Client: The target is the ribosomal protein uS5 alanine N-acetyltransferase from Vibrionaceae: MFHSIMQRSSTLKVDGLTVRLVTNKDARQIASYYQRNKQFLQPWEPLRDPAFFTVEGWERRLTQLAELHKHRLAYYFVIFMEGSEEVCGVINFSNLVRHPFYACHVGYSLDEKCQGKGIMRRALNAAIRWMFDVQQFHRVMAAYIPRNKRSAAVLKSAGFEQEGVAREYLLINGRWEDHILTARINPDWSQPSQ

The starting nanobody is: EVQLVESGGGLVQAGGFLRLSCELRGSTSSNYIMAWFRQAPGKEREFVAGMDSNGNPLEFVKGRFTISRDNAKSTVYLQMSSLKPEDTAIYFCARLPGPGGFLLSDDVDYWGRGTQVTVSS

Predicted structure:
């Protein structure tokens, strides 16, 4: 029987994509991503302070994210299409709780230009496998607004299953929006060594 | 009106301990993260420890600081042990949105006034 090879690198190569953890050098590309997609993403995301759309704001965020990565408290990935230096999407893991829960929350978004090409499904699956195999999580959770058909389709194709409905879950554009709660379970989970 | 009231700061010798407390008053939401940040002079506020609305601690790897919660009072505590001069800072209680929010100072929706912790050598 062949031994499974676990991917230890935080840079993931996925069929025409690179998915990797952010670094301090990414501020310009990430700010540009959010600037280009501000109107496209706005219906689905909480309001952001203006600094969120600036290079300087992302420099500050990336400094803090570097500490969170070091302490295994969050993981923030950027997606690149092969041959491009532009960020085309993001995948972030937050609310990382280990023993006894071994669970976290995932958020994601994709550039409007990159829709409909299976990019987020492939990227999300790779990042979740890294969370399962390298970070030893048992459960990854995601939530979406019921009318967000794109997000529903992405999560279904990435193996998430519905677990319930959270009434008035997040304040989005002045309105408390219900969310569908979903999770993906790691079938190969084993308890980490002490 | 949401308010965060810190207490327990002060002057302590290196190697000592302190217990900070933060009471959340006036909250109408149950889906939030309570967290402690700290800010040394001339530095950015940095995350120290947090707790989600279900009472799960968000792991802080240093082993010297432990977060806990009083079930009945919406109060979180930061137990600080083996204190070092480098821990000298203003410690702020913070509330962040629930799932999907990061442990970043820019994502905090409510800040406490802060409590000074000074660790002498």
């Amino acid at each position: 029987m062949f031994h499974s090879i676990m991917q230890r690198s935080s840079t993931l190569k996925v069929d025409g994509l690179t998915v990797r953890l952010v670094t301090n050098k990414d501020a310009r590309q990430i700010a540009s991503y959010y600037q280009r997609n501000k109107q496209f993403l706005q219906p689905w995301e909480p309001l952001r302070d203006p600094a969120f759309f600036t290079v300087e704001g992302w420099e500050r965020r990336l400094t803090q994210l570097a500490e969170l990565h070091k302490h295994r408290l969050a993981y923030y990935f950027v997606i690149f299409m092969e041959g491009s230096e532009e960020v085309c999407g993001v995948i972030n893991f937050s609310n990382l709780v280990r023993h006894p829960f071994y669970a976290c929350h995932v958020g994601y978004s994709l550039d409007e230009k990159c829709q409909g090409k299976g990019i987020m499904r492939r990227a999300l699956n790779a990042a979740i496998r890294w969370m399962f195999d390298v970070q030893q999580f048992h459960r990854v959770m995601a939530a979406y607004i019921p009318r967000n058909k794109r997000s529903a389709a992405v999560l279904k194709s990435a193996g998430f299953e519905q677990e319930g409905v959270a009434r008035e879950y997040l304040l989005i554009n002045g309105r408390w929006e219900d969310h569908i709660l979903t999770a993906r379970i790691n079938p190969d989970w084993s308890q980490p060594s002490q | 009106e949401v308010q965060l009231v810190e207490s327990g700061g002060g002057l302590v010798q290196a190697g000592g301990f302190l217990r900070l407390s933060c009471e959340l008053r006036g909250s109408t939401s149950s889906n939030y993260i309570m967290a402690w940040f700290r800010q040394a002079p001339g530095k950015e506020r940095e995350f120290v420890a947090g707790m989600d609305s279900n009472g799960n601690p968000l792991e802080f790897v240093k082993g010297r600081f432990t977060i806990s919660r009083d079930n009945a009072k919406s109060t979180v505590y930061l137990q600080m042990s083996s204190l070092k001069p480098e821990d000298t800072a203003i410690y702020f209680c913070a509330r962040l949105p629930g799932p999907g929010g990061f442990l970043l100072s820019d994502d905090v929706d409510y800040w406490g006034r802060g409590t000074q912790v000074t660790v002498s050598s």

Where do they meet?

Consultant: Numbering runs sequentially along each chain. The binder's CDR3 lies against a target helix carrying Arg60, Arg61, Gln64, Leu65 and Leu68, and reaches strands and loops around Tyr76, Asn95 and Tyr169. Its CDR2 meets target Val97. All structures and binding effects here are computed estimates that only experiments could confirm. Each variant is compared with the template, the best design so far.

Client: What happens with asparagine in place of the binder's Gly100 and glutamate in place of Leu104?

Consultant: Predicted affinity is far lower. Gly100 hydrogen-bonds through its backbone to target Asn95, and Leu104 rests against target Arg61, Gln64 and Leu65. The variant has no reliable pose, and either swap could be responsible.

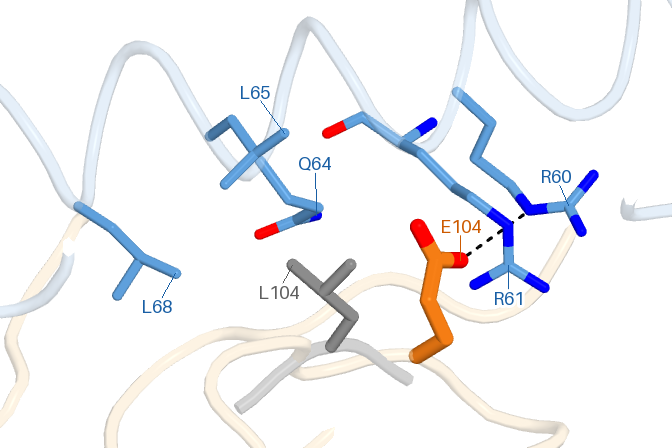
Glutamate in place of Leu104 near target Arg61, Gln64 and Leu65, with the old side chain gray, the new one orange and target residues blue. Here and below, any dashes link polar atoms that lie close in one sampled model; the discussion ignores those that don't recur across predictions.

Client: And tyrosine in place of Asn56, in CDR2?

Consultant: The modelled interaction is essentially unchanged. The ring keeps asparagine's contact with target Val97 and adds Phe101, but binder Glu44 leaves target Arg60. The template stays.

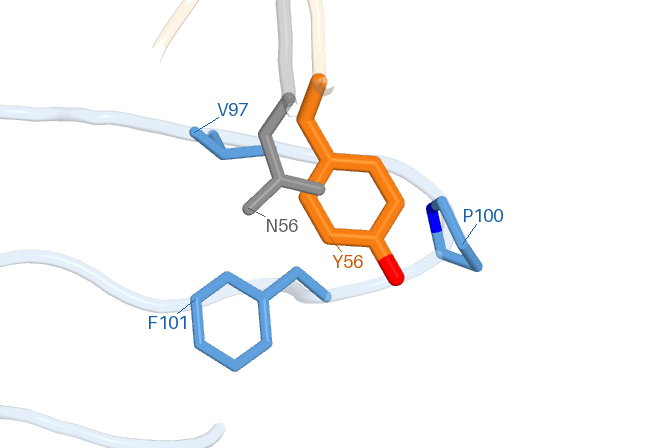
Tyrosine in place of Asn56, with target Val97, Pro100 and Phe101.

Client: Tyrosine in place of Asp52, with isoleucine in place of Leu103?

Consultant: Predicted affinity holds about level, so neither is kept. Asp52 only grazes target Val97, whereas tyrosine lies against target Asn95 and hydrogen-bonds to its backbone. Isoleucine loses leucine's contact with target Leu68, and binder Gly100 loses its bond to Asn95. Gains and losses may cancel.

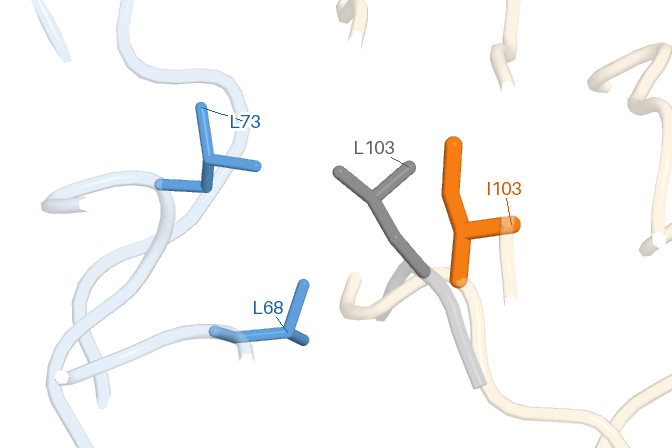
Isoleucine in place of Leu103, with target Leu68 and Leu73.

Client: What about aspartate in place of Leu103?

Consultant: The modelled interaction gets much weaker, and no dependable pose emerges. Leucine sits against target Leu68, and a charge is probably costly to bury on that nonpolar surface.

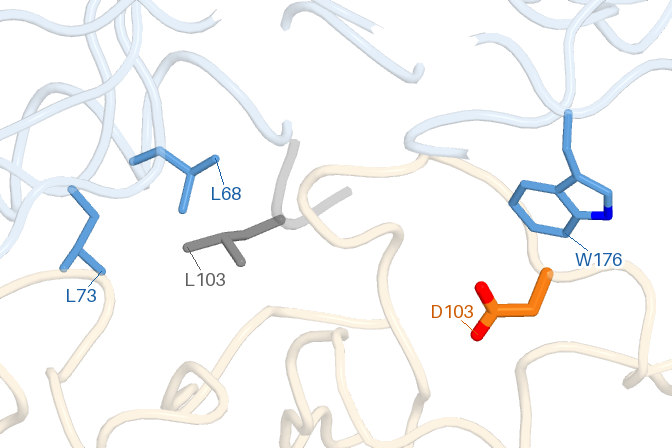
Aspartate in place of Leu103, laid onto the template's pose, with target Leu68 and Leu73.

Client: Valine in place of Leu103?

Consultant: Predicted affinity is lower. Valine is nonpolar but shorter, and only brushes target Leu68. Reach may matter, though isoleucine also loses that contact in a variant that holds level, so the explanation is incomplete.

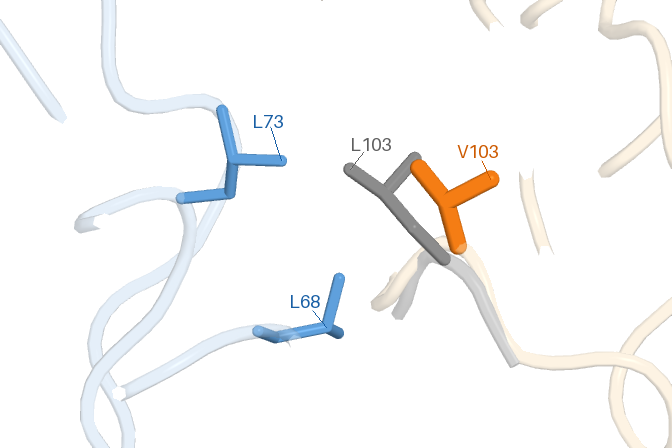
Valine in place of Leu103, with target Leu68 and Leu73.

Client: Leucine in place of Gly101, in CDR3?

Consultant: The modelled interaction gets weaker. Both residues make only glancing contact with target Ser94 and Asn95, while binder Leu103 comes away from target Leu68. The loop may need glycine's flexibility to seat its neighbours.

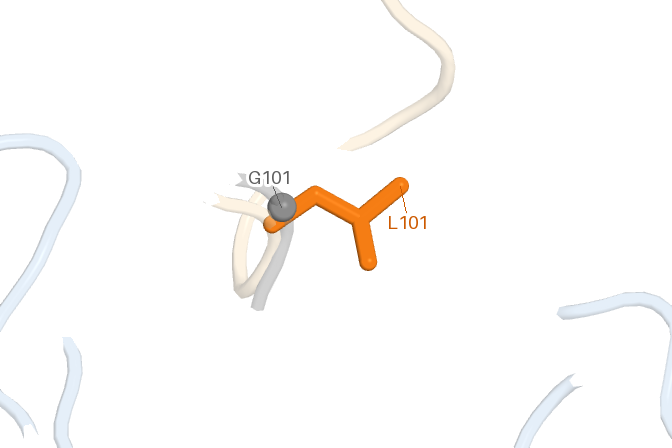
Leucine in place of Gly101, with no target residue close enough to draw.

Client: Tyrosine in place of Asn56, together with leucine in place of Phe102?

Consultant: Predicted affinity is much higher, and this becomes the template. Tyr56 again adds target Phe101 to Val97. Phe102 touches target Ala74, Tyr76, Asn92 and Ser94, while leucine keeps Tyr76 and Asn92. Tyrosine alone makes little difference, which points to Leu102 or the pairing. Leucine may fit more comfortably, but the contacts do not explain so large a gain.

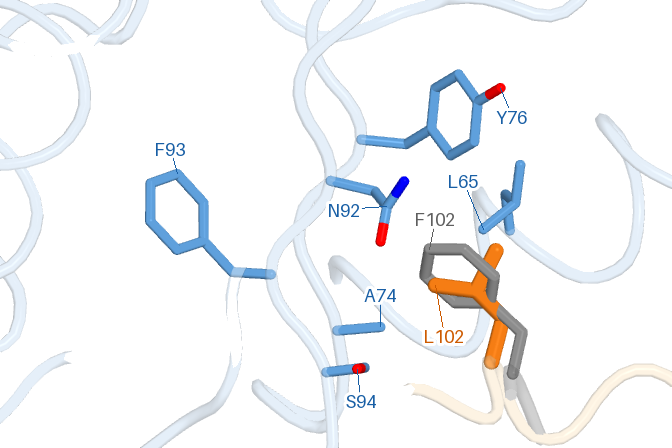
Leucine in place of Phe102, with target Ala74, Tyr76, Asn92 and Ser94.

Client: How about leucine in place of Pro99, in CDR3?

Consultant: There is no real change in the modelled interaction. Leucine keeps proline's contacts with target His105 and Tyr169 and adds Asn95, without evident benefit. Proline stays.

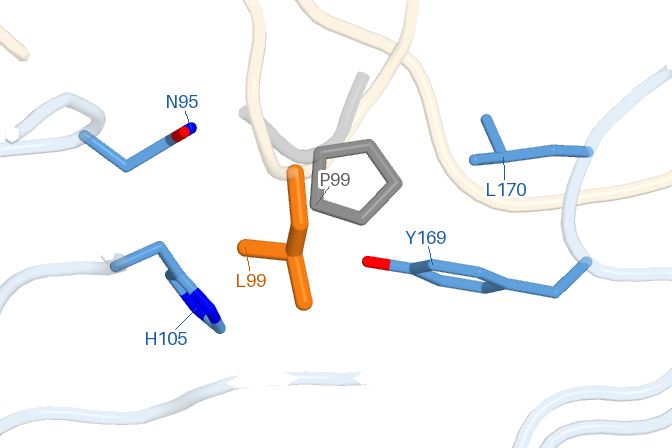
Leucine in place of Pro99, with target Asn95, His105 and Tyr169.

Client: Leucine in place of Ile33, in CDR1, and arginine in place of Asp106?

Consultant: Predicted affinity is far lower, with no trustworthy pose. Ile33 hardly meets target Asn95, but Asp106 forms a salt bridge with target Arg60. Turning that attraction into repulsion is the likelier cause, although the swaps are not separated.

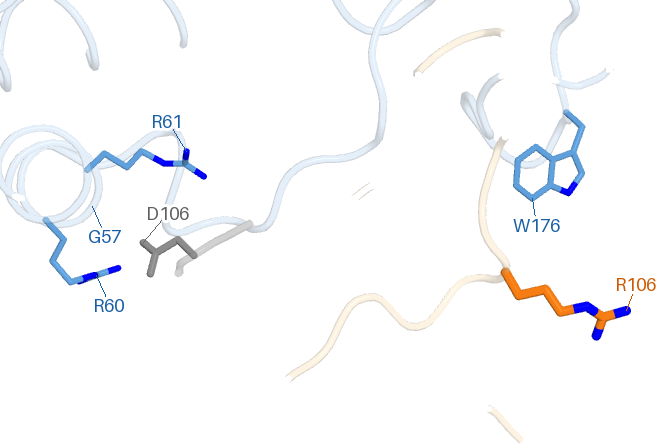
Arginine in place of Asp106, laid onto the template's pose, with target Arg60 and Arg61.

Client: Alanine in place of Gly98, plus threonine in place of Asp107?

Consultant: The modelled interaction gets much weaker. Position 98 has no lasting target contact either way. Threonine touches target Arg61 and hydrogen-bonds to Gln64, but cannot replace aspartate's salt bridge to Arg61. The pose shifts, also breaking the binder's links from Asp106 to Arg60 and Gly100 to Asn95. Lost charge or a stiffer loop could be responsible.

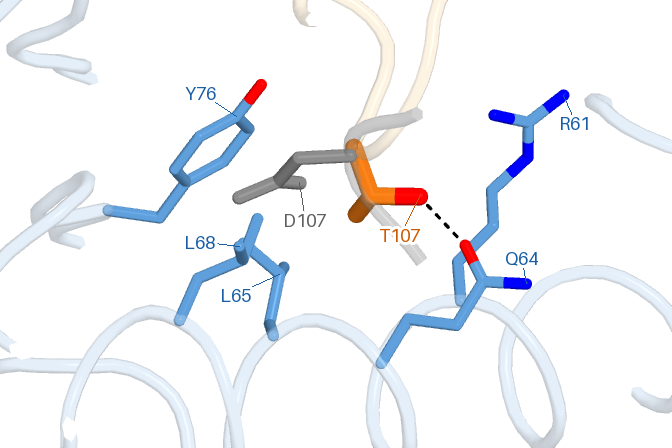
Threonine in place of Asp107, with the old binder laid onto the new pose, near target Arg61 and Gln64.

Client: Leucine in place of Asp52?

Consultant: Predicted affinity is higher, and the swap joins the template. Where aspartate skims target Val97, leucine settles against Asn95. Binder Gly101 gains a backbone hydrogen bond to Asn95 and framework Phe60 meets target Leu73, though binder Glu59 loses a salt bridge to target Arg98. Leucine plausibly helps CDR3 sit against Asn95.

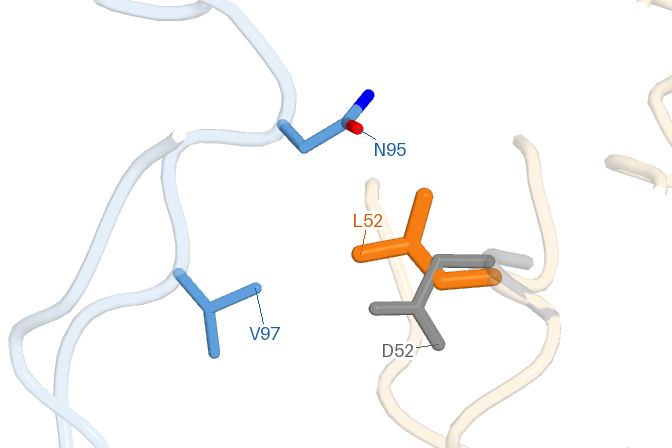
Leucine in place of Asp52, with target Asn95 and Val97.

Client: Valine in place of Tyr56 and arginine in place of Leu102?

Consultant: The modelled interaction becomes far weaker. Valine keeps target Val97 but gives up Pro100 and Phe101. Arginine retains leucine's contact with target Tyr76 and hydrogen-bonds to it, yet brings its positive charge near target Arg48. Repulsion is plausible, though both swaps may contribute.

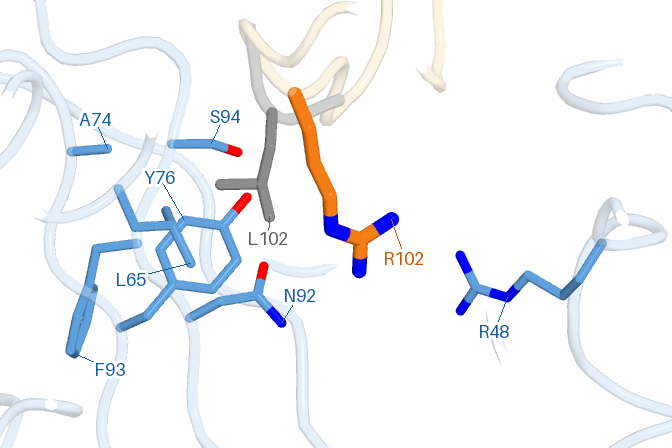
Arginine in place of Leu102, with target Arg48, Tyr76 and Asn92.

Client: Glycine in place of Leu52?

Consultant: This gives lower predicted affinity. Without the side chain, contact with target Asn95 nearly vanishes, and binder Gly100 and Gly101 lose their backbone bonds to it. That supports the idea that Leu52 braces this part of the interface.

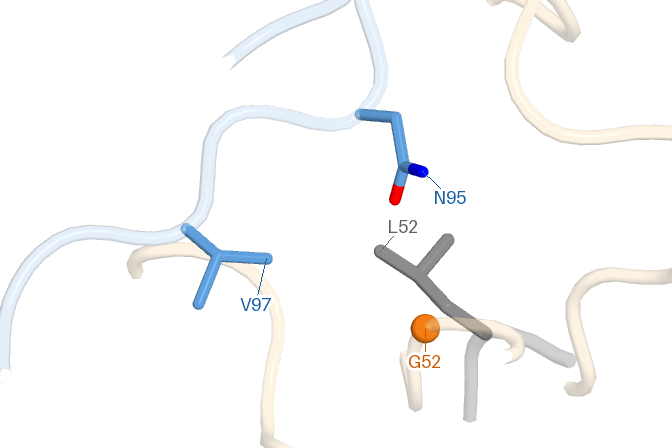
Glycine in place of Leu52, with target Asn95 and Val97.

Client: Serine in place of Tyr56, with proline in place of Leu103?

Consultant: Predicted affinity barely moves, and the template stays. Serine keeps only target Val97, proline preserves contact with target Leu68, and binder Leu102 gains target Leu65 and Ser94. The ring at 56 seems dispensable, unless those gains mask its loss.

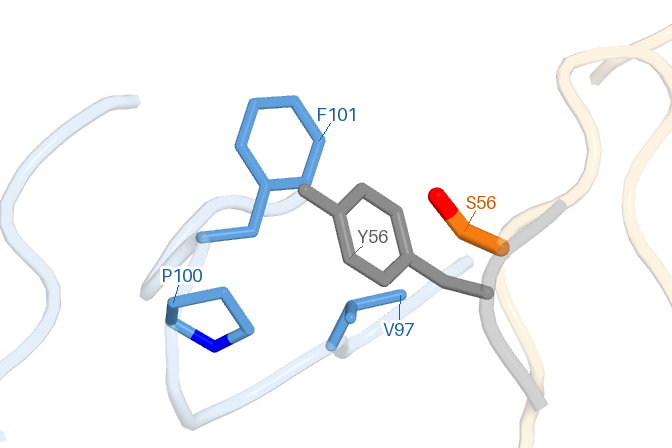
Serine in place of Tyr56, with target Val97, Pro100 and Phe101.

Client: Tyrosine in place of Leu102?

Consultant: The modelled interaction gets weaker. Tyrosine hydrogen-bonds to target Asn92 and touches Ser94, but loses leucine's contact with Tyr76. Taken with phenylalanine and arginine, this suggests the spot prefers a medium-sized aliphatic side chain.

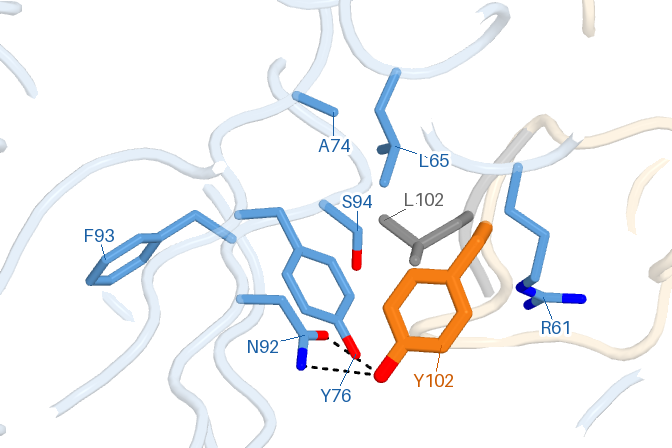
Tyrosine in place of Leu102, with target Tyr76, Asn92 and Ser94.

Client: Isoleucine in place of Leu52 and proline in place of Leu104?

Consultant: Predicted affinity is much lower, and the pose is too uncertain to read. The swaps alter the residues resting on target Asn95 and on target Arg61, Gln64 and Leu65. Proline could distort CDR3, but isoleucine's different branching may matter too.

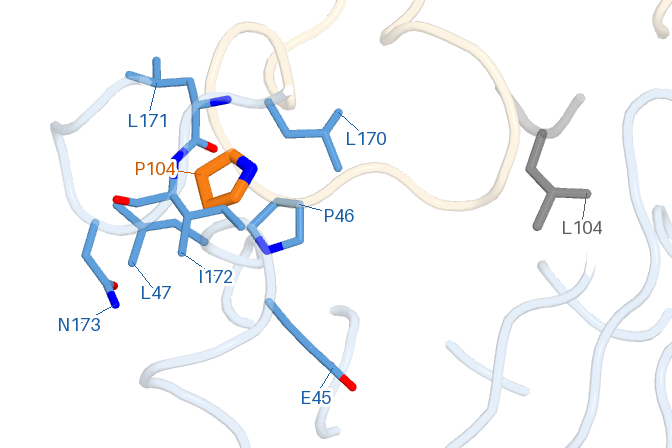
Proline in place of Leu104, laid onto the template's pose, with target Glu45, Pro46, Leu47 and Leu170 to Asn173.

Client: Asparagine in place of Gly100, by itself?

Consultant: The modelled interaction gets stronger, and the swap is kept. Glycine offers only backbone bonds to target Ser94 and Asn95. Asparagine hydrogen-bonds to target Asn95, His105 and Tyr169, and binder Pro99 gains a backbone bond to Asn95. An amide, both donor and acceptor, seems well matched to this polar cluster. That casts suspicion on Glu104 in the first variant, although the template differs.

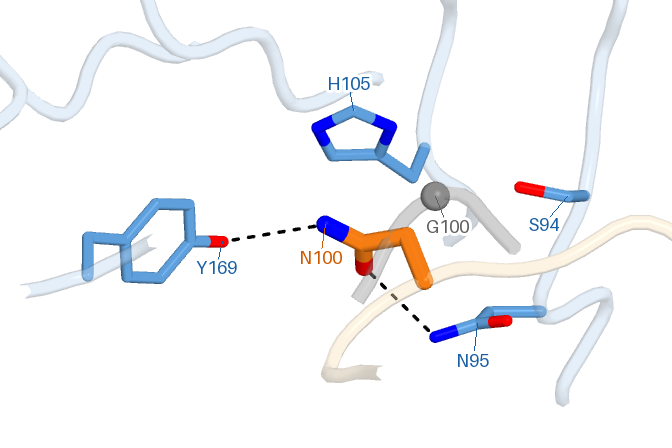
Asparagine in place of Gly100, with target Ser94, Asn95, His105 and Tyr169.

Client: Which design is best overall?

Consultant: The one carrying Leu52, Tyr56, Asn100 and Leu102. Its predicted affinity is far higher than the starting nanobody's, and its interface is modelled with confidence. Its sequence is: EVQLVESGGGLVQAGGFLRLSCELRGSTSSNYIMAWFRQAPGKEREFVAGMLSNGYPLEFVKGRFTISRDNAKSTVYLQMSSLKPEDTAIYFCARLPGPNGLLLSDDVDYWGRGTQVTVSS

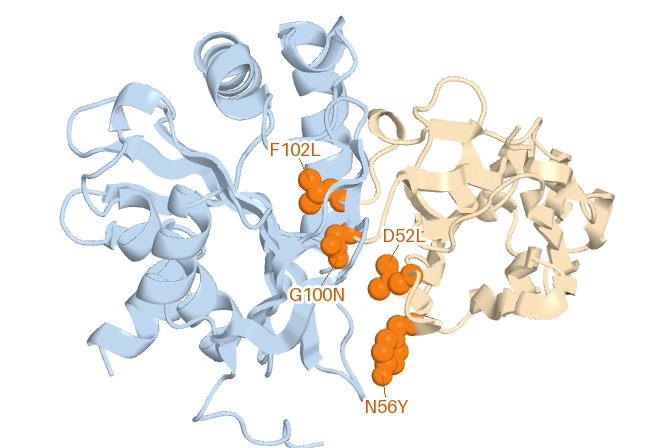
The final complex, with the target pale blue, the binder pale orange and side chains that differ from the start as orange spheres.

Client: What does this target want from a binder?

Consultant: The predictions favor a CDR3 with a polar end, a nonpolar middle and an acidic end. Binder Asn100 bonds to target Asn95, His105 and Tyr169, beside a flexible Gly101 and with Leu52 against Asn95. Leucines at binder 102, 103 and 104 cover target Tyr76, Leu68 and Leu65 respectively. Binder Ser105 bonds to target Gln64, and Asp106 and Asp107 pair with target Arg60 and Arg61. Positions 56 and 99 look more permissive.

The predictions disfavor aspartate or valine at 103, leucine at 101, tyrosine at 102 and glycine at 52. On the less certain evidence of paired swaps, they also argue against arginine at 102, glutamate or proline at 104, and losing the acidic residues at 106 and 107.